Engineer: The target is a DUF2935 domain-containing protein from Brevibacillus: MEKYWDVMRGMIGLSTTCGEAIELLHERLHQNQIHEMAYLMADIADACNQLEKSTGMISPFLLKDNRLEELTKFRTEILEKLVGAFEQLDQVLAIQVLSSQMIPLQKEWQEEMTRTVVPHVLS

The starting nanobody, numbered sequentially rather than by an antibody scheme, is: QLQLVESGGGLVQAGGSLRLSCTASGSTIFMGWFRQGPGKEREFVAVIEWSNGIKYYVDSVKGRFTISRDNAKNTLYLQMNSLKSEDTAVYYCAALQQFGGSYTTYWGKGTRVTVSS

The two are predicted to dock like this:
């Protein structure tokens, strides 16, 4: 029980930070060369990996109709595309993946978390 | 550490409206409202993520209640319309705060709402 709540609380904080970092990366790629943003990309990848682990840990305790695991799988696929764009130094592709896929998916992920996790953590 | 001060409760006839306010003494990640009716357990009403405005409501209040925030005043609101007798409860403000790597939920003292028929 207590471990379950601690994982959820960690997810809430990390998800907020991750969403802010994704938006910042998108903004900064309009101002800076892609190789200059490697630290921020690495931080985002680390956050996504940790959120994936945490989602798997709490999934048995969530409503059966929740979409967190599904959305997490989509985010991982999009993350792989984004990382690939960074490896190829493809700034146009990185911006396109962020704007058309990663940002909308992360928002949907955070909405589902707010629906299924946050009321339990607050109570 | 974090202090939450609610206001806006009172007596109102069914079909009426009230607006609850909750002012926080510091930064929060989420803020929301819970309520406890006579002889009942405390239940979730609504929550908002402070930075981005993402909201969620319990089904029984959707379409009637609106949660909102004023960042400049560090204040959470709950606009309650089309009030019913079953909305009678003490309404509690709740906030999730991150401090020193830890997350803590804080509660206000509550504000009483009574809906008369």
């Amino acid at each position: 029980m207590e471990k379950y709540w601690d994982v959820m609380r960690g997810m809430i904080g990390l998800s907020t930070t991750c969403g802010e970092a994704i938006e910042l990366l998108h903004e900064r790629l309009h101002q800076n060369q892609i190789h200059e943003m490697a630290y921020l990309m690495a931080d985002i990848a680390d956050a996504c990996n940790q959120l994936e682990k945490s989602t798997g840990m709490i999934s048995p305790f969530l409503l059966k109709d929740n979409r967190l695991e599904e959305l997490t799988k989509f985010r991982t696929e999009i993350l792989e595309k984004l990382v690939g764009a960074f490896e190829q130094l493809d700034q146009v592709l990185a911006i396109q993946v962020l704007s058309s896929q990663m940002i909308p998916l992360q928002k949907e992920w955070q909405e589902e978390m707010t629906r299924t996790v946050v009321p339990h953590v607050l109570s | 550490q974090l202090q939450l001060v609610e206001s806006g409760g009172g007596l109102v006839q069914a079909g009426g409206s009230l607006r609850l306010s909750c002012t926080a003494s510091g930064s929060t990640i989420f803020m929301g409202w819970f309520r406890q009716g006579p002889g009942k357990e405390r239940e979730f009403v609504a929550v908002i993520e402070w930075s981005n405005g993402i909201k969620y409501y319990v089904d029984s209040v959707k379409g009637r209640f609106t949660i909102s925030r004023d960042n400049a005043k560090n204040t959470l609101y709950l606009q309650m319309n089309s009030l019913k007798s079953e909305d009678t409860a003490v309404y509690y403000c709740a906030a999730l705060q991150q401090f020193g790597g830890s997350y803590t939920t804080y509660w206000g003292k509550g504000t009483r709402v009574t809906v008369s028929s």

Analyst: All structures and outcomes here are model-based predictions, untested by experiment.

Engineer: The first design is N52Y+Y56Q. Binder Asn52 grazes target Gln110, and binder Tyr56 rests against target Arg115 and Pro119. Does the pair favour or disfavour binding?

Analyst: It is predicted to disfavour binding, so the starting nanobody remains the parent sequence. No reliable binding pose emerges. Losing the broad ring at 56 may be the cost, but the two replacements cannot be separated.

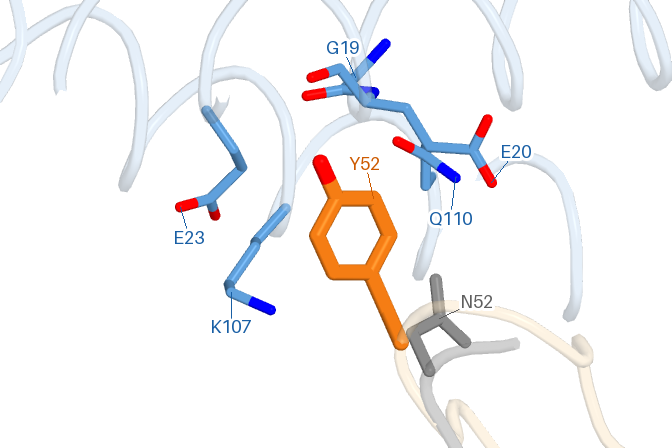
N52Y near target Glu20, Lys107 and Gln110, with the old side chain gray, the new one orange and target residues blue. Each close-up shows one of several predicted models, with close polar atoms joined by dashes; the text counts only contacts that most of the models share.

Engineer: Binder Phe30 lies against target Ile12, Thr114 and Val118, and binder Leu96 against target Val121. Does F30M+L96M help or hurt?

Analyst: It hurts in the prediction and is dropped. The binder's placement becomes uncertain. Methionine is hydrophobic too, so shape or rigidity probably matters at one or both positions.

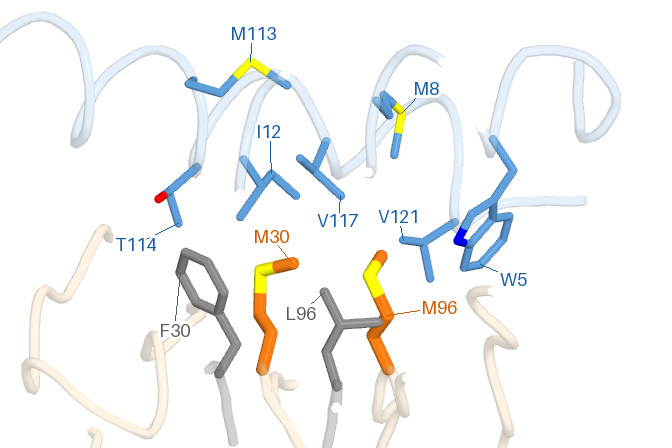
F30M+L96M with target Ile12, Thr114 and Val121.

Engineer: Binder Ser51 only brushes target Thr16 and Glu20. Should I expect S51K to boost binding?

Analyst: No, expect essentially no change, and the parent sequence stays. The lysine forms a salt bridge with target Glu20, but the cost of desolvating and ordering it may cancel the gain.

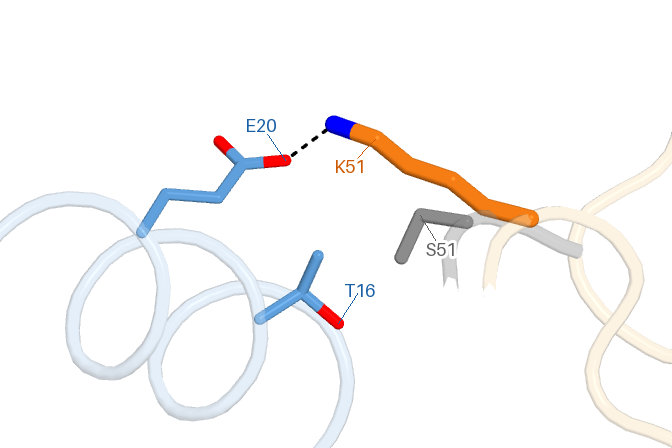
S51K with target Thr16 and Glu20.

Engineer: Binder Tyr103 leans on target Arg9. Comment on whether Y103K favours or disfavours binding.

Analyst: It disfavours predicted binding and is not kept. There is no dependable pose to inspect, though trading a ring for a positive charge beside an arginine plausibly loses packing and adds repulsion.

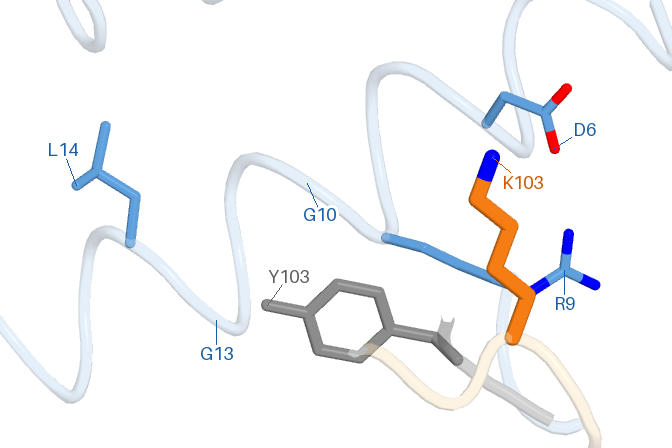
Y103K with target Asp6, Arg9 and Gly13.

Engineer: Binder Asn52 has its light touch on target Gln110, while binder Gln97 has no lasting target contact. Does N52S+Q97H help or hurt?

Analyst: It is predicted to help, and this design becomes the parent sequence. Neither new residue steadily touches the target. Elsewhere, binder Glu49 gains a hydrogen bond to target Gln110, and binder Leu96 leaves target Val121. The benefit may be indirect, and neither replacement can be credited alone.

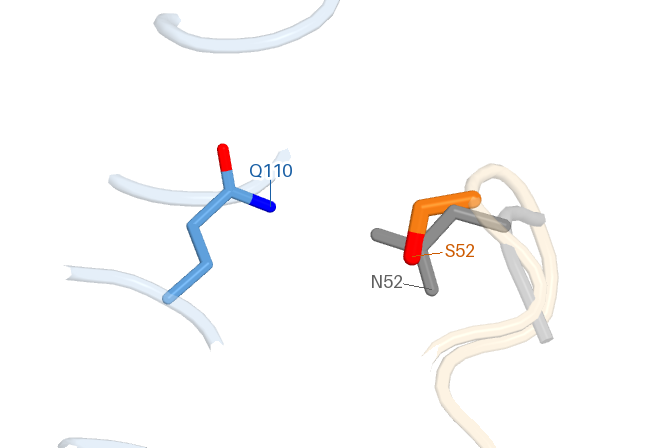
N52S with target Gln110.

Engineer: Binder Ile29 sits against target Thr16. Should I expect a boost from I29V?

Analyst: No, expect a decline, so isoleucine stays. The complex is no longer modelled with confidence. Valine is one carbon shorter and may not fill the space as well.

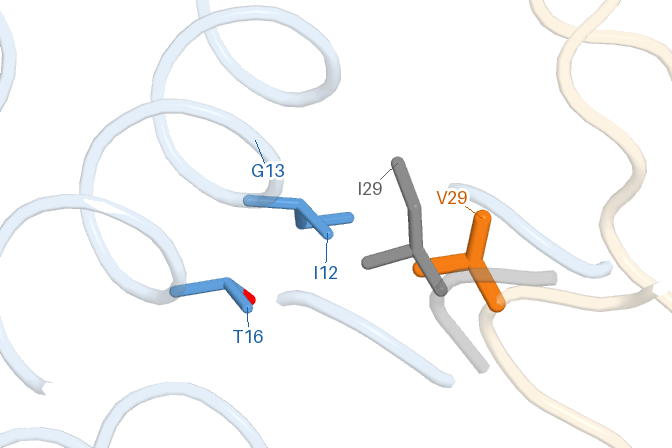
I29V with target Ile12, Gly13 and Thr16.

Engineer: Binder Phe30 now meets target Ile12, Met113, Thr114 and Val118, and binder Tyr56 still meets target Arg115 and Pro119. Does F30P+Y56Q favour or disfavour binding?

Analyst: It strongly disfavours modelled binding and is discarded. No convincing arrangement is found. Two aromatic surfaces disappear together, and proline may also distort the backbone.

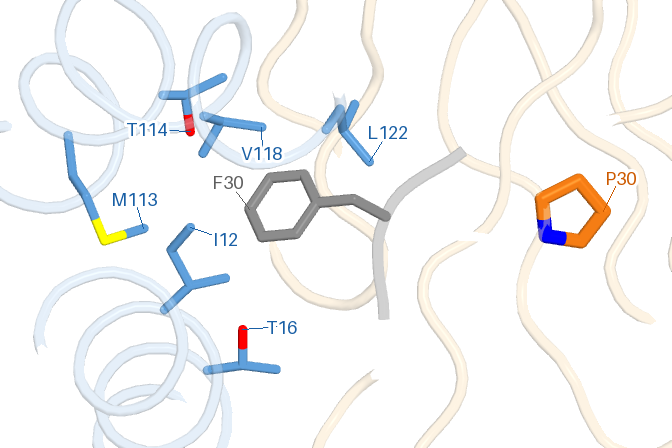
F30P laid onto the earlier design's pose, with target Ile12, Met113, Thr114 and Val118.

Engineer: Binder Glu49 hydrogen-bonds to target Thr16 and Gln110, and binder Tyr103 covers target Arg9 and Gly13. Does E49T+Y103Q help or hurt?

Analyst: It is predicted to hurt badly, leaving the parent sequence unchanged. The pose is unresolved. Threonine is probably too short to bridge both polar partners, and glutamine lacks the ring's broad face, but their shares of the loss are unknown.

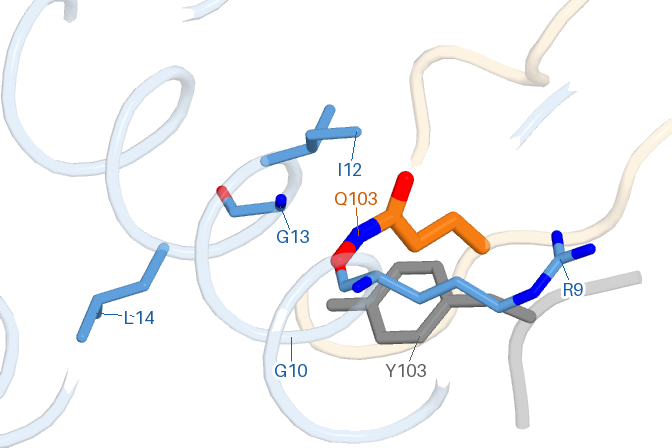
Y103Q with target Arg9, Ile12 and Gly13.

Engineer: Binder Trp50 and Phe99 make no persistent contact with the target. Should I expect W50M+F99V to boost binding?

Analyst: Yes, a boost is predicted, and both replacements join the parent sequence. The new side chains also lack steady target contacts. However, binder Glu49 gains packing against target Thr16, and binder Thr105 gains a hydrogen bond to the backbone of target Val121. Less bulk may let neighbouring residues settle, though either replacement could be responsible.

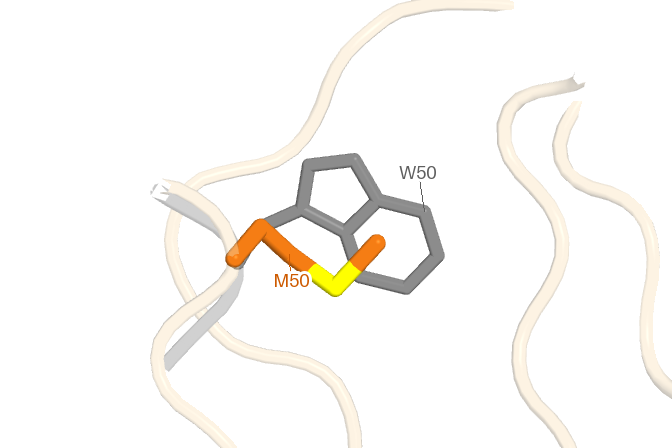
W50M, with no target residue close enough to be drawn.

Engineer: In this parent sequence, binder Ile29 touches target Ile12. Comment on whether I29W favours or disfavours binding.

Analyst: It is predicted to disfavour binding sharply and is dropped. The tryptophan lies against target Thr16 instead, and binder Leu96 regains target Val121. But binder Ser51 loses a hydrogen bond to target Glu20, and binder Tyr56 loses contact with target Thr114 and Pro119. The bulky ring seems to shift the wider interface.

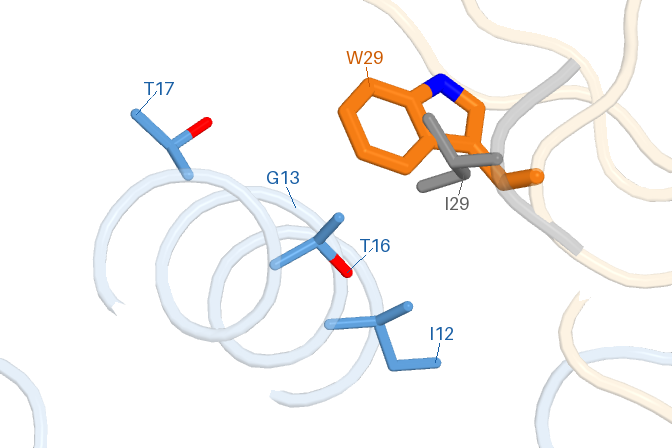
I29W with target Ile12, Gly13, Thr16 and Thr17.

Engineer: Binder Ser51 touches and hydrogen-bonds to target Glu20, while binder Leu96 contacts target Ile12. Does S51V+L96I help or hurt?

Analyst: Neither, by prediction, so the parent sequence stands. Valine touches target Glu20 without the hydrogen bond, and isoleucine reaches target Ile12, Val121 and Leu122. Meanwhile, binder Glu49 and Tyr56 lose packing with target Thr16 and Thr114 respectively, and binder Thr105 loses a hydrogen bond to the backbone of target Leu122. Gains and losses may balance.

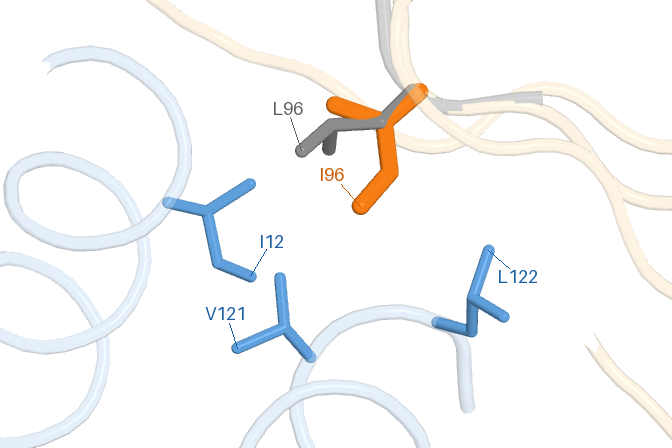
L96I with target Ile12, Val121 and Leu122.

Engineer: Binder Ile54 nestles against target Gln110, Glu111 and Thr114, and binder Tyr56 against target Thr114, Arg115 and Pro119. Should I expect I54T+Y56L to boost binding?

Analyst: No, expect a steep decline, and neither is kept. The binder cannot be placed reliably. Both side chains shrink, which probably leaves this target helix poorly covered.

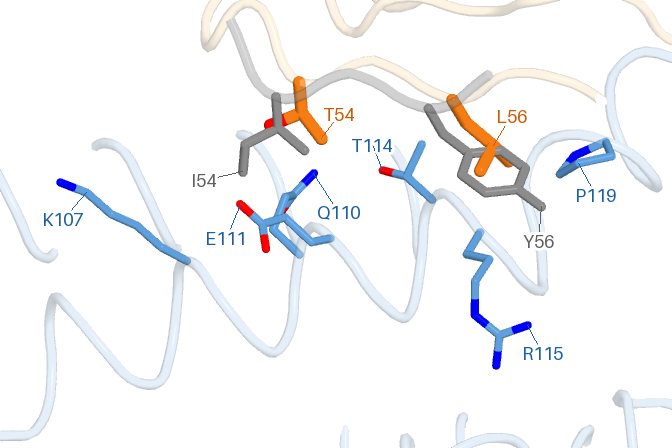
I54T+Y56L with target Gln110, Glu111, Thr114, Arg115 and Pro119.

Engineer: Binder Phe30 still spans target Ile12, Met113, Thr114 and Val118. Does F30L alone favour or disfavour binding?

Analyst: It heavily disfavours predicted binding and is set aside. No trustworthy pose results. Leucine keeps the hydrophobic character, so this single replacement suggests that the site needs the size and flatness of a ring.

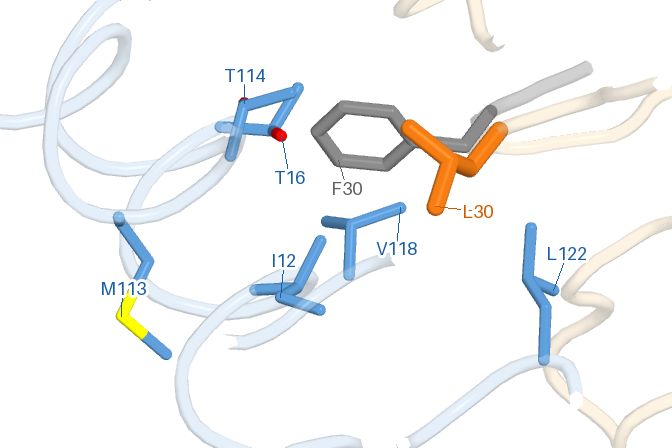
F30L with target Ile12, Met113, Thr114 and Val118.

Engineer: Binder Ile29 contacts target Ile12, and binder Gly101 has no regular partner on the target. Does I29V+G101S help or hurt?

Analyst: It hurts computed binding, so the parent sequence holds. Valine touches target Thr16 rather than Ile12, and serine finds no stable contact. This agrees with the decline for I29V alone, though the serine's effect is not isolated.

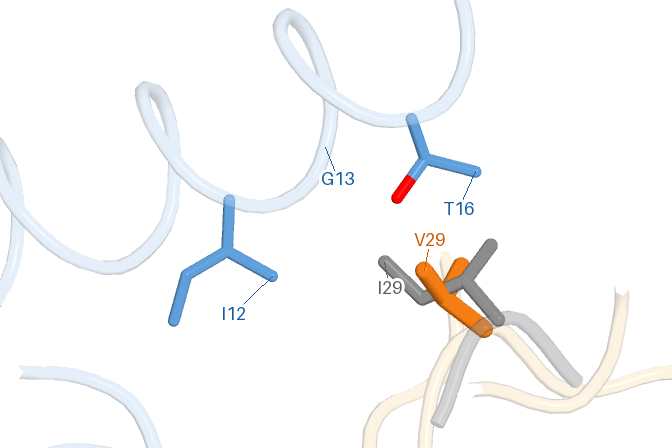
I29V with target Ile12, Gly13 and Thr16.

Engineer: With binder Ile54 lying along target Gln110, Glu111 and Thr114, should I expect a boost from I54S?

Analyst: No, expect a large decline, and isoleucine is retained. The binding geometry becomes uncertain. Those target residues are polar, but their carbon atoms offer a packing surface that serine is probably too small and polar to use.

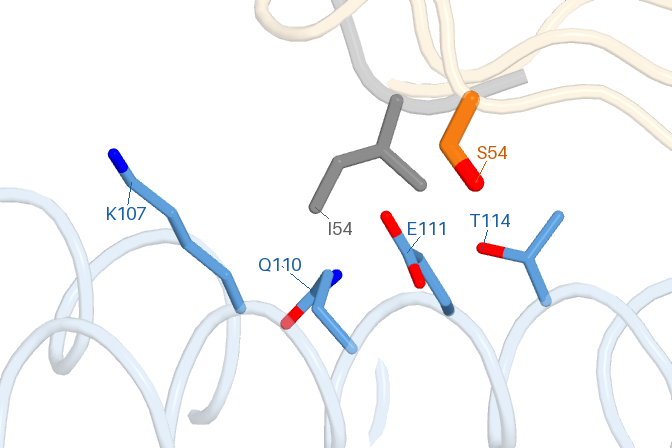
I54S with target Lys107, Gln110, Glu111 and Thr114.

Engineer: Binder Ile29 rests on target Ile12, and binder Ser52 just skims target Gln110. Comment on whether I29L+S52Y favours or disfavours binding.

Analyst: It is predicted to disfavour binding greatly and is not carried forward. Leucine touches target Ile12 and Thr16. Tyrosine meets target Gly19 and Gln110 and hydrogen-bonds to the backbone of target Gly19 and Glu20. Binder Glu49 loses its hydrogen bond to target Gln110, perhaps through crowding, but the contacts do not fully explain so large a drop.

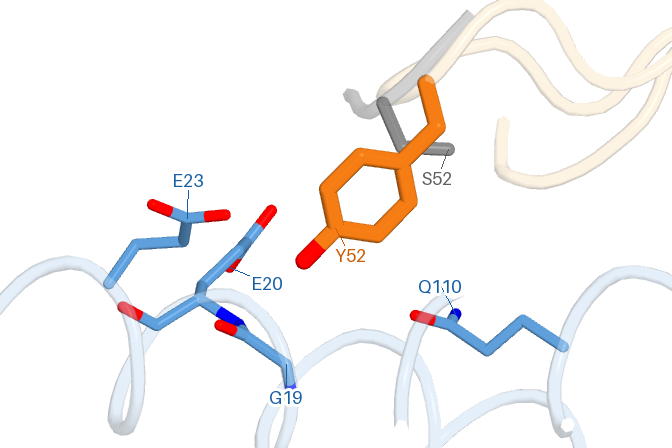
S52Y with target Gly19, Glu20, Glu23 and Gln110.

Engineer: Does F30Y help or hurt, given the ring's contacts with target Ile12, Met113, Thr114 and Val118?

Analyst: It helps in the prediction and enters the parent sequence. Tyrosine keeps target Ile12, Thr114 and Val118, drops Met113, and adds a hydrogen bond to Thr114. Binder Val47 and Tyr56 lose target Val118 and Pro119 respectively, and binder Ser51 loses its hydrogen bond to target Glu20. Keeping the ring while giving its hydroxyl a partner apparently outweighs those losses.

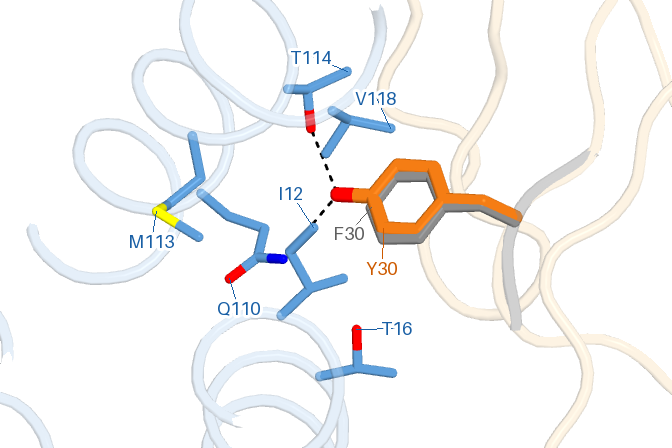
F30Y with target Ile12, Met113, Thr114 and Val118.

Engineer: Binder Tyr30 now holds target Ile12, Thr114 and Val118, while binder Ala94 has no sustained target contact. Should I expect Y30R+A94D to boost binding?

Analyst: No, expect a severe decline, so both are rejected. No credible pose remains. Arginine brings charge to a largely hydrophobic patch, and aspartate may disturb the nanobody's fold; either could account for the loss.

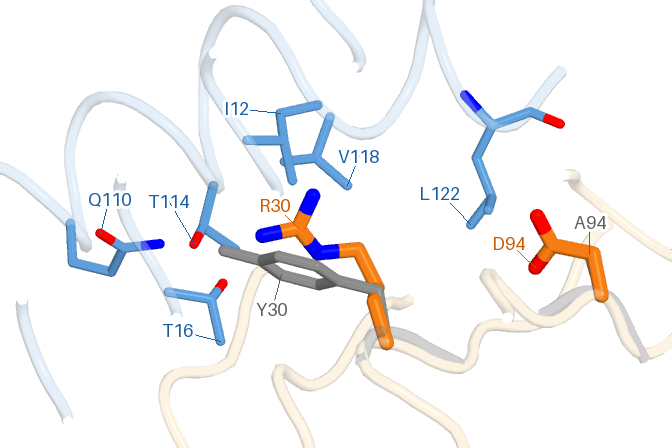
Y30R+A94D laid onto the earlier design's pose, with target Ile12, Thr114 and Val118.

Engineer: Which design is best overall?

Analyst: The one carrying F30Y+W50M+N52S+Q97H+F99V. It has a confidently modelled interface and is predicted to bind far better than the start: QLQLVESGGGLVQAGGSLRLSCTASGSTIYMGWFRQGPGKEREFVAVIEMSSGIKYYVDSVKGRFTISRDNAKNTLYLQMNSLKSEDTAVYYCAALHQVGGSYTTYWGKGTRVTVSS

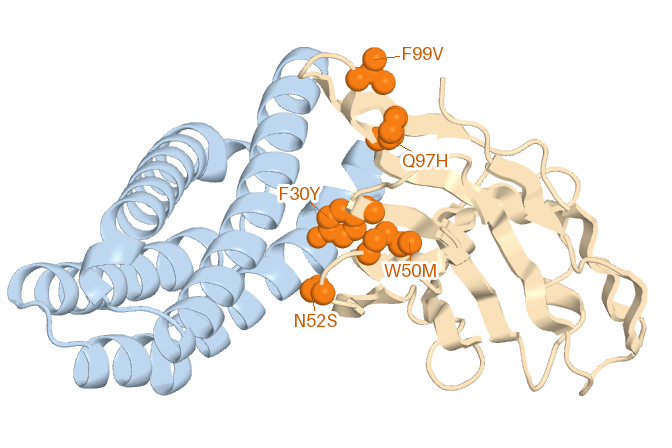
The whole final complex, with the target pale blue, the binder pale orange and side chains that differ from the start as orange spheres.

Engineer: What does this target want from a binder?

Analyst: The predictions favour an aromatic ring at binder position 30 against target Ile12 and Val118, preferably tyrosine, which also hydrogen-bonds to target Thr114. They favour isoleucine at binder 54, along target Gln110, Glu111 and Thr114, and at binder 29, where both smaller and larger side chains fare worse. Binder Tyr103 suits target Arg9 and Gly13.

Binder Glu49, bridging target Thr16 and Gln110, and binder Tyr56, over target Thr114 and Arg115, also look worth keeping, though that evidence comes from paired replacements. Binder Phe34, Phe44, Val47, Thr105 and Trp107 together cover target Pro119, Leu122 and Ser123, but no design varies them.

Binder position 51 tolerates change, and residues without steady target contacts can bring predicted gains. The things to avoid are removing the interface rings, shrinking binder Ile54, resizing binder Ile29, placing lysine beside target Arg9, and assuming that added contacts alone make a better design.